The target is a prophage protein.

Target sequence: MNDDRMTVVPDFLGELDAGVFMNKIAAALNTVGLGVLNNGNKGKVVLTFDFERMGNSVEEKRVKIKHKLQYSTPTPRGKASEEDTTETPMWVNKGGKLTILQEDQGQLFSIKGTTDGKLKAAQ

Starting binder sequence: MSKKKKVLKVEIETTYEINSNPLDPDYKGKGTHKYTHEVDDEEAVKEAIENSPFLKVLKLAKEKGLVSGLKTEVNVSEVEKEEEQ

All structures and effects on binding described here were computed rather than measured.

## Mutant 1: Y27->H

Binder loop residue Y27 rested against target P89. With histidine there, predicted binding was about the same as for the starting design, which remained the current lead. H27 made no lasting contact, but binder E38 gained a backbone hydrogen bond to target K79, possibly offsetting the lost ring contact.

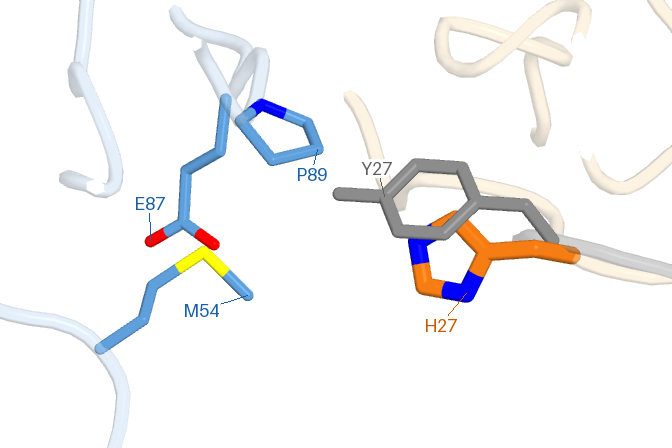
Y27->H near target M54, E87 and P89, with the old side chain gray, the new one orange and target residues blue. Each close-up shows one of several predicted models, with close polar atoms joined by dashes; some don't hold up in repeat predictions, and the text doesn't count them.

## Mutant 2: P22->K

In the same binder loop, P22 lay against target I100 and L101. Lysine brought neither a predicted gain nor a loss. It kept I100, gave up L101 and formed a salt bridge with target E15, apparently an even trade of nonpolar contact for charge pairing.

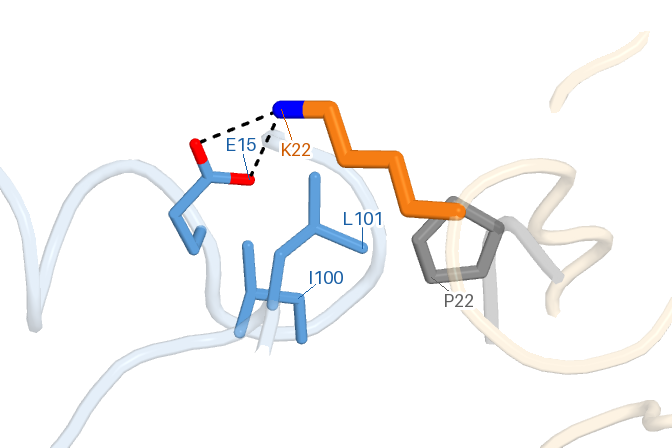
P22->K with target E15, I100 and L101.

## Mutant 3: K30->M

K30, on the binder's second strand, only grazed target T85, T86 and E87. The mutant was expected to bind much like the current lead. Methionine stayed equally distant, which suggested that this side chain contributed little.

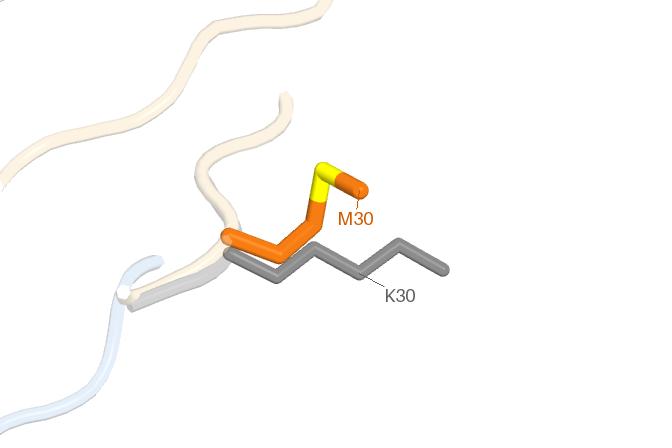
K30->M, with no target residue near enough to draw.

## Mutant 4: N21->L

Binder loop residue N21 sat against target P89. The leucine mutant was a poorer predicted binder. L21 left P89 and merely brushed target A18, while new contacts elsewhere, including a salt bridge from binder D24 to target R62, did not compensate. Asparagine often supports turns, so it may have helped shape this loop.

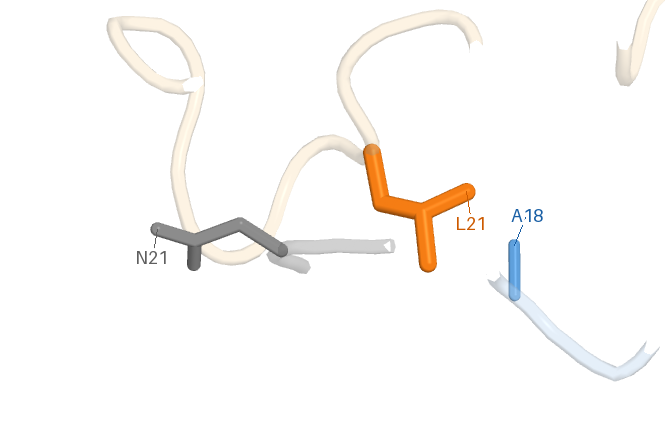
N21->L near target A18, with the old binder overlaid on the new pose.

## Mutant 5: N19->D

N19, on the binder's first strand, had only marginal contact with target A18. Aspartate left predicted binding essentially unchanged. It remained just as peripheral, so its charge probably had little to act on.

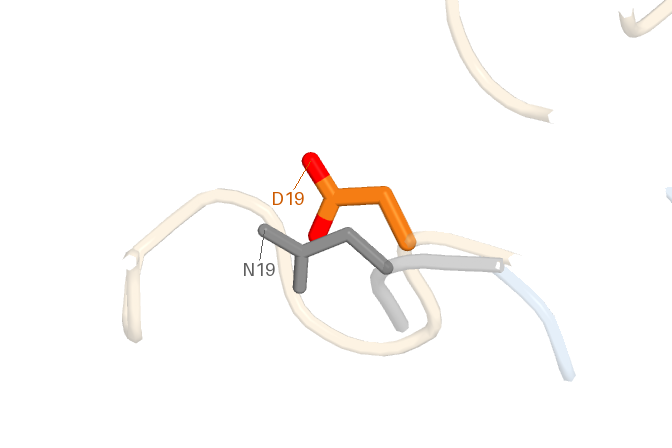
N19->D, with no target residue close enough to appear.

## Mutant 6: S52->A

Binder S52, just before the second helix, hydrogen-bonded to target E82. Alanine produced a predicted gain, and this mutant became the current lead. A52 hardly reached E82, but the backbone of binder L55 now hydrogen-bonded to it. Backbone NH groups at the start of a helix are good partners for a carboxylate, and removing the hydroxyl may have let E82 settle against them.

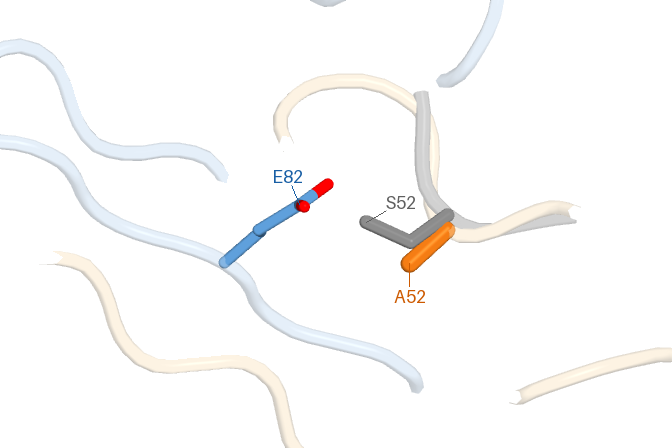
S52->A beside target E82.

## Mutant 7: V7->Y + G29->T + E38->L

These binder strand positions were all peripheral: V7 lay near target R77, G29 near E87, and E38 near T75 and R77 to K79. Together the substitutions made no appreciable difference to predicted binding. Y7 and L38 stayed marginal. T29 hydrogen-bonded to target E87, but binder Y27 lost the bond it made to E87 in the current lead, so one donor may simply have replaced another.

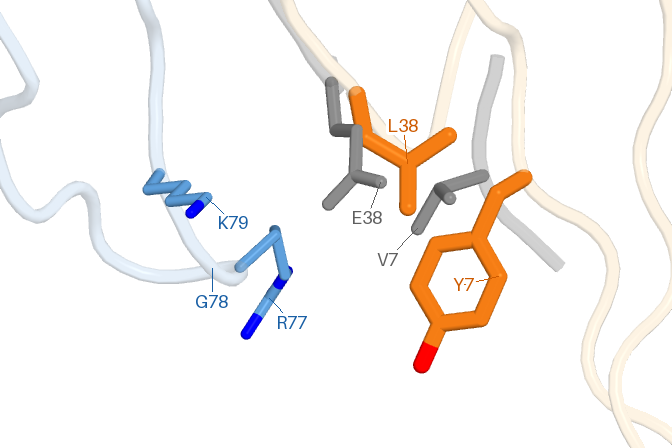
E38->L and V7->Y with target R77, G78 and K79.

## Mutant 8: L23->V + L55->Q + A61->V

Binder loop residue L23 contacted target L101. In the second helix, the L55 backbone bonded to target E82, and A61 met target V20. This combination was expected to be a much weaker binder. V23 moved to target P89, W91 and I100, and V61 still met V20, but Q55 lacked the bond to E82. Binder I18 also left target D17 and V20, and binder Y16 lost its packing against target D84. The binder appeared to have shifted, though no single substitution could be blamed.

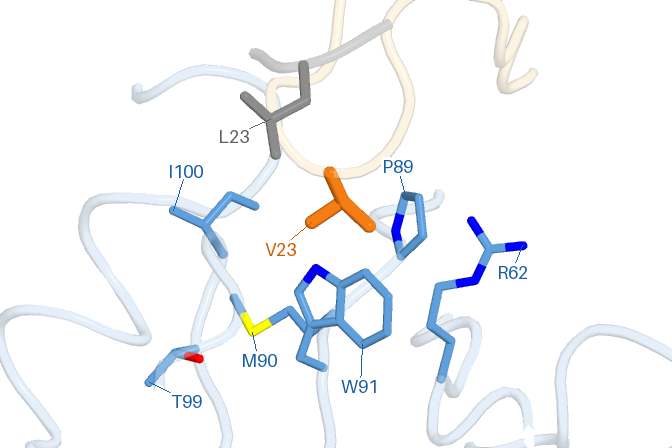
L23->V with target R62, P89, M90, W91, T99 and I100, the old binder overlaid on the new pose.

## Mutant 9: I18->F + Y27->Q + A52->T

Binder I18 nestled among target D17, V20 and T86, Y27 engaged E87 and P89, and A52 lay just short of E82. The result was a large predicted loss. F18 retained only T86, Q27 had no stable partner, and T52 restored a side-chain hydrogen bond to E82. Binder S20 and N21 also lost contacts. A bulky ring may have dislodged the loop, or the hydroxyl at 52 may have been unfavorable, but these effects were not separated.

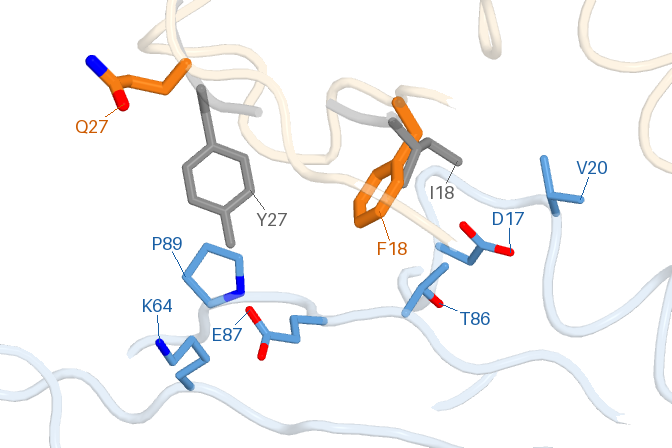
I18->F and Y27->Q with target D17, V20, K64, T86, E87 and P89.

## Mutant 10: H33->L

H33, on the binder's second strand, lay against target E82 and hydrogen-bonded to it. Leucine made the design a poorer predicted binder. L33 touched target E82 and D84 but could bond to neither, and the bond from the binder's L55 backbone to E82 vanished too. An enclosed carboxylate needs polar partners, which leucine probably denied it.

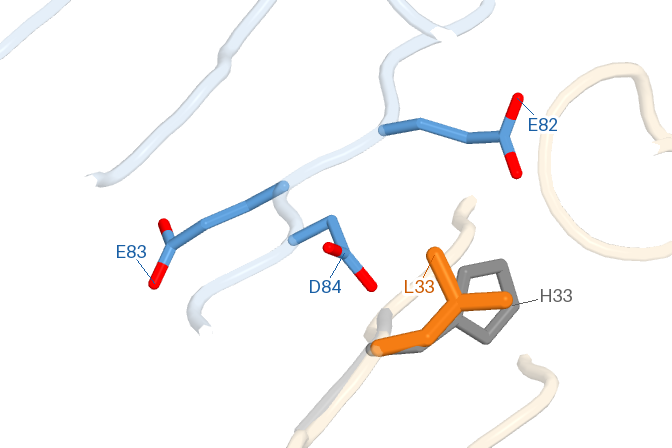
H33->L with target E82, E83 and D84.

## Mutant 11: G31->F + E38->N + V39->I

Along the binder's second strand, G31 skimmed target T85 and T86, while E38 and V39 lay loosely near target R77. Predicted binding fell sharply. F31 scarcely reached T85, N38 and I39 held no contacts, and binder S20 lost target D17, E87 and T88. Replacing glycine with a large ring may have disturbed the neighboring loop, although the other substitutions could have contributed.

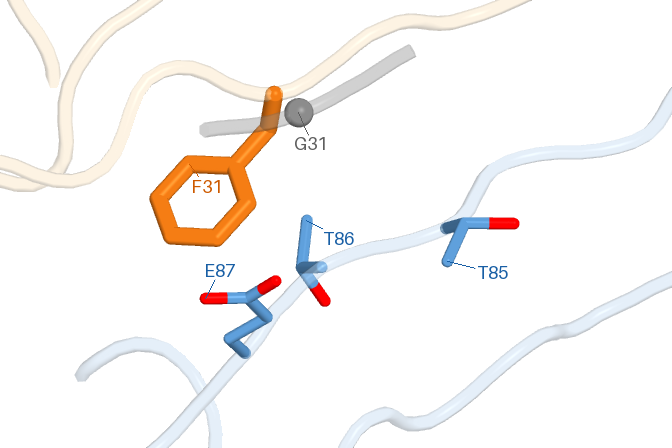
G31->F with target T85, T86 and E87.

## Mutant 12: Y35->Q

Binder Y35, also on the second strand, leaned against target E82. Glutamine alone caused a large predicted loss. Q35 still touched E82, but binder H33 no longer packed against it, and contacts from binder Y27 to target E87 and binder D40 to target R77 weakened. The aromatic ring probably braced the strand in a way that a flexible amide could not.

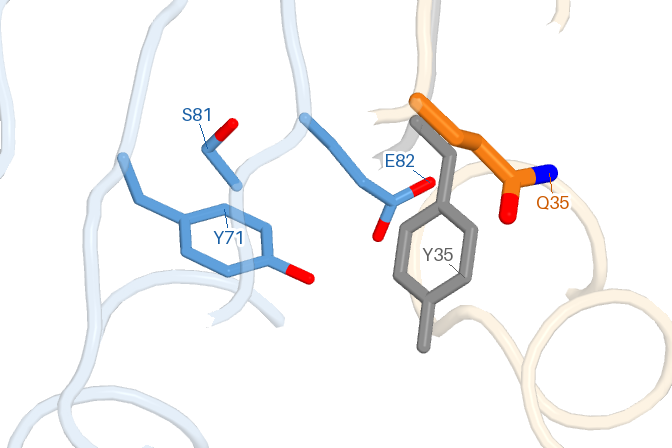
Y35->Q with target Y71, S81 and E82.

## Mutant 13: E38->L

Binder E38, at the fringe near target T75 and R77 to K79, was now replaced on its own. The mutant was about level with the current lead in predicted binding. L38 formed a backbone hydrogen bond with target K79, but glutamate had done so in earlier mutants, suggesting that the bond did not require leucine.

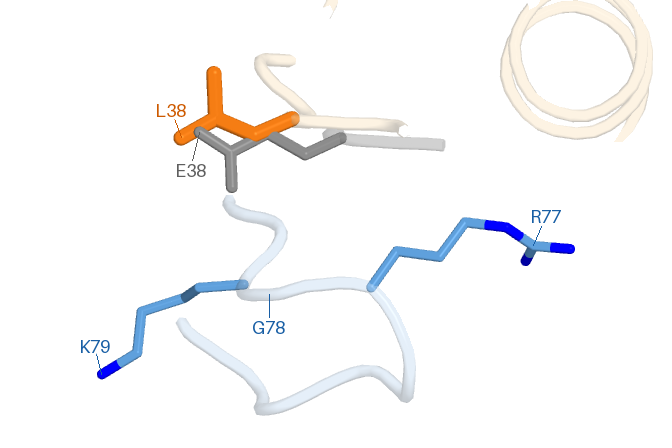
E38->L with target R77, G78 and K79.

## Mutant 14: K81->W

K81, on the binder's third strand, was barely within reach of target R77. Tryptophan gave no real predicted change. Although an indole can stack against arginine, W81 stayed at the margin, probably too far away to benefit.

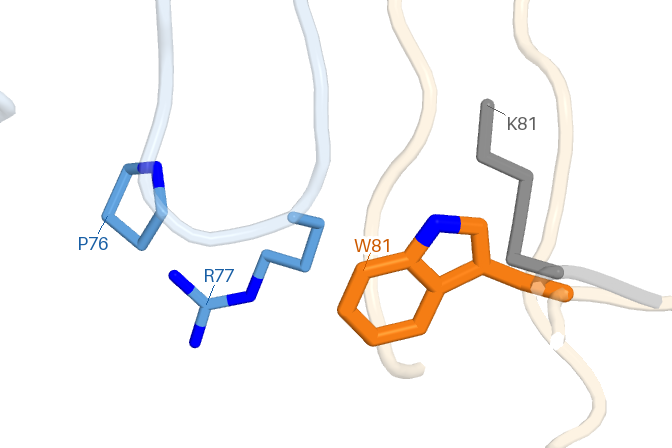
K81->W with target P76 and R77.

## Mutant 15: V7->Y + I18->V + D40->E

Binder V7 lay near target R77, binder D40 formed a salt bridge with it, and I18 contacted target D17, V20 and T86. Predicted binding held steady. Y7 now touched and hydrogen-bonded to R77, E40 preserved the salt bridge, and the shorter V18 lost V20. Either the changes were all minor or they cancelled.

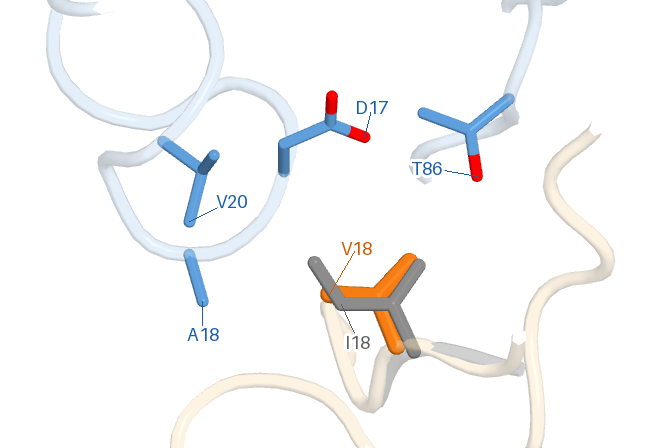
I18->V with target D17, A18, V20 and T86.

## Mutant 16: V7->Y

Binder V7, on the first strand just short of target R77, was changed alone. The mutant was expected to be neither a stronger nor a weaker binder. Y7 reached R77, but contact with this flexible loop residue was apparently worth little.

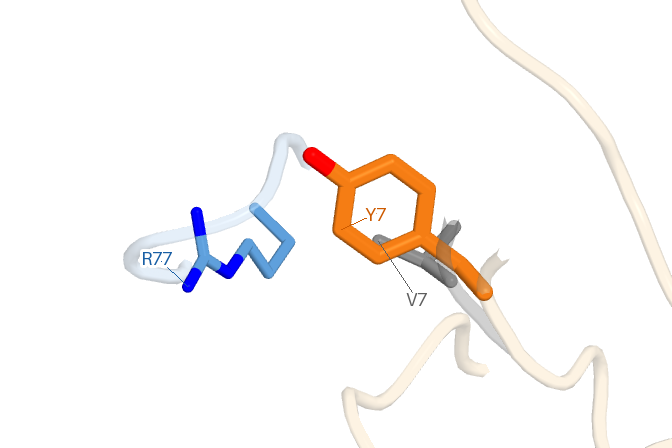
V7->Y beside target R77.

## Mutant 17: T32->E + F54->I + L58->I

Binder T32 paired through its backbone with target T85. In the second helix, F54 filled a pocket formed by target K24, A28, L69, Y71 and E82 to D84, while L58 skirted K24 and D84. This mutant was a better predicted binder and became the current lead. E32 kept the strand pairing, and I58 remained marginal. I54 gave up A28 and E83 but held the rest of the pocket and its backbone bond to E82. A more compact side chain may have seated the helix better, but the contacts did not explain the gain, and no substitution was tested alone.

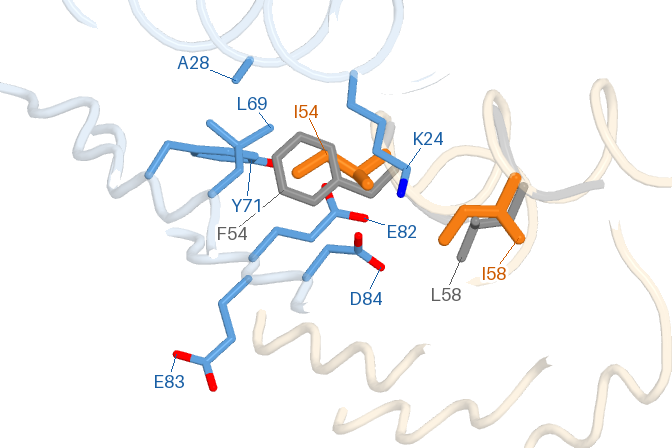
F54->I and L58->I with target K24, A28, L69, Y71, E82, E83 and D84.

## What the predictions favored

The best design carried S52->A + T32->E + F54->I + L58->I and was a far better predicted binder than the starting design.

Its sequence: MSKKKKVLKVEIETTYEINSNPLDPDYKGKGEHKYTHEVDDEEAVKEAIENAPILKVIKLAKEKGLVSGLKTEVNVSEVEKEEEQ

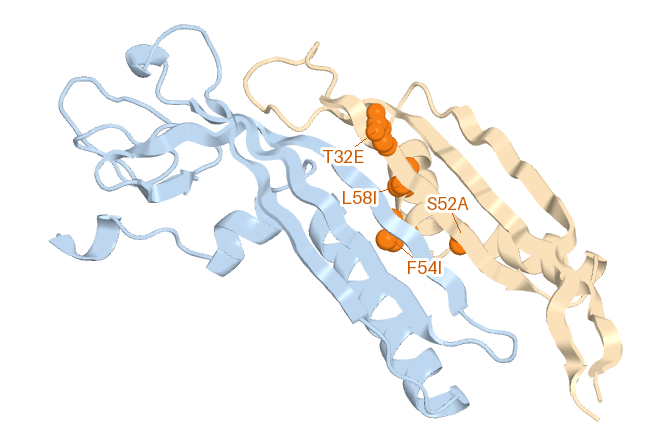
The final complex, with the target pale blue, the binder pale orange and side chains differing from the start as orange spheres.

The predictions favored a binder that paired the backbone of residues 32, 34 and 36 with target T85, E83 and S81, and that surrounded target E82. That glutamate was best served by a hydrogen-bond donor at binder 33, an aromatic ring at 35, alanine at 52, and the backbone of 54 and 55. A hydrophobic side chain at 54 occupied the pocket by target L69 and Y71, while binder Y16 hydrogen-bonded to target K24 and D84. Toward target D17, T86 and P89, the favored designs kept a branched aliphatic residue at binder 18 and asparagine at 21.

The clearest substitutions to avoid were leucine at binder 21 or 33 and glutamine at 35. Phenylalanine at 18 or 31 and glutamine at 55 were suspect, but appeared only in combinations. Positions 7, 19, 22, 27, 30, 38 and 81 each tolerated a substitution, and extra contact with target R77 brought no predicted gain.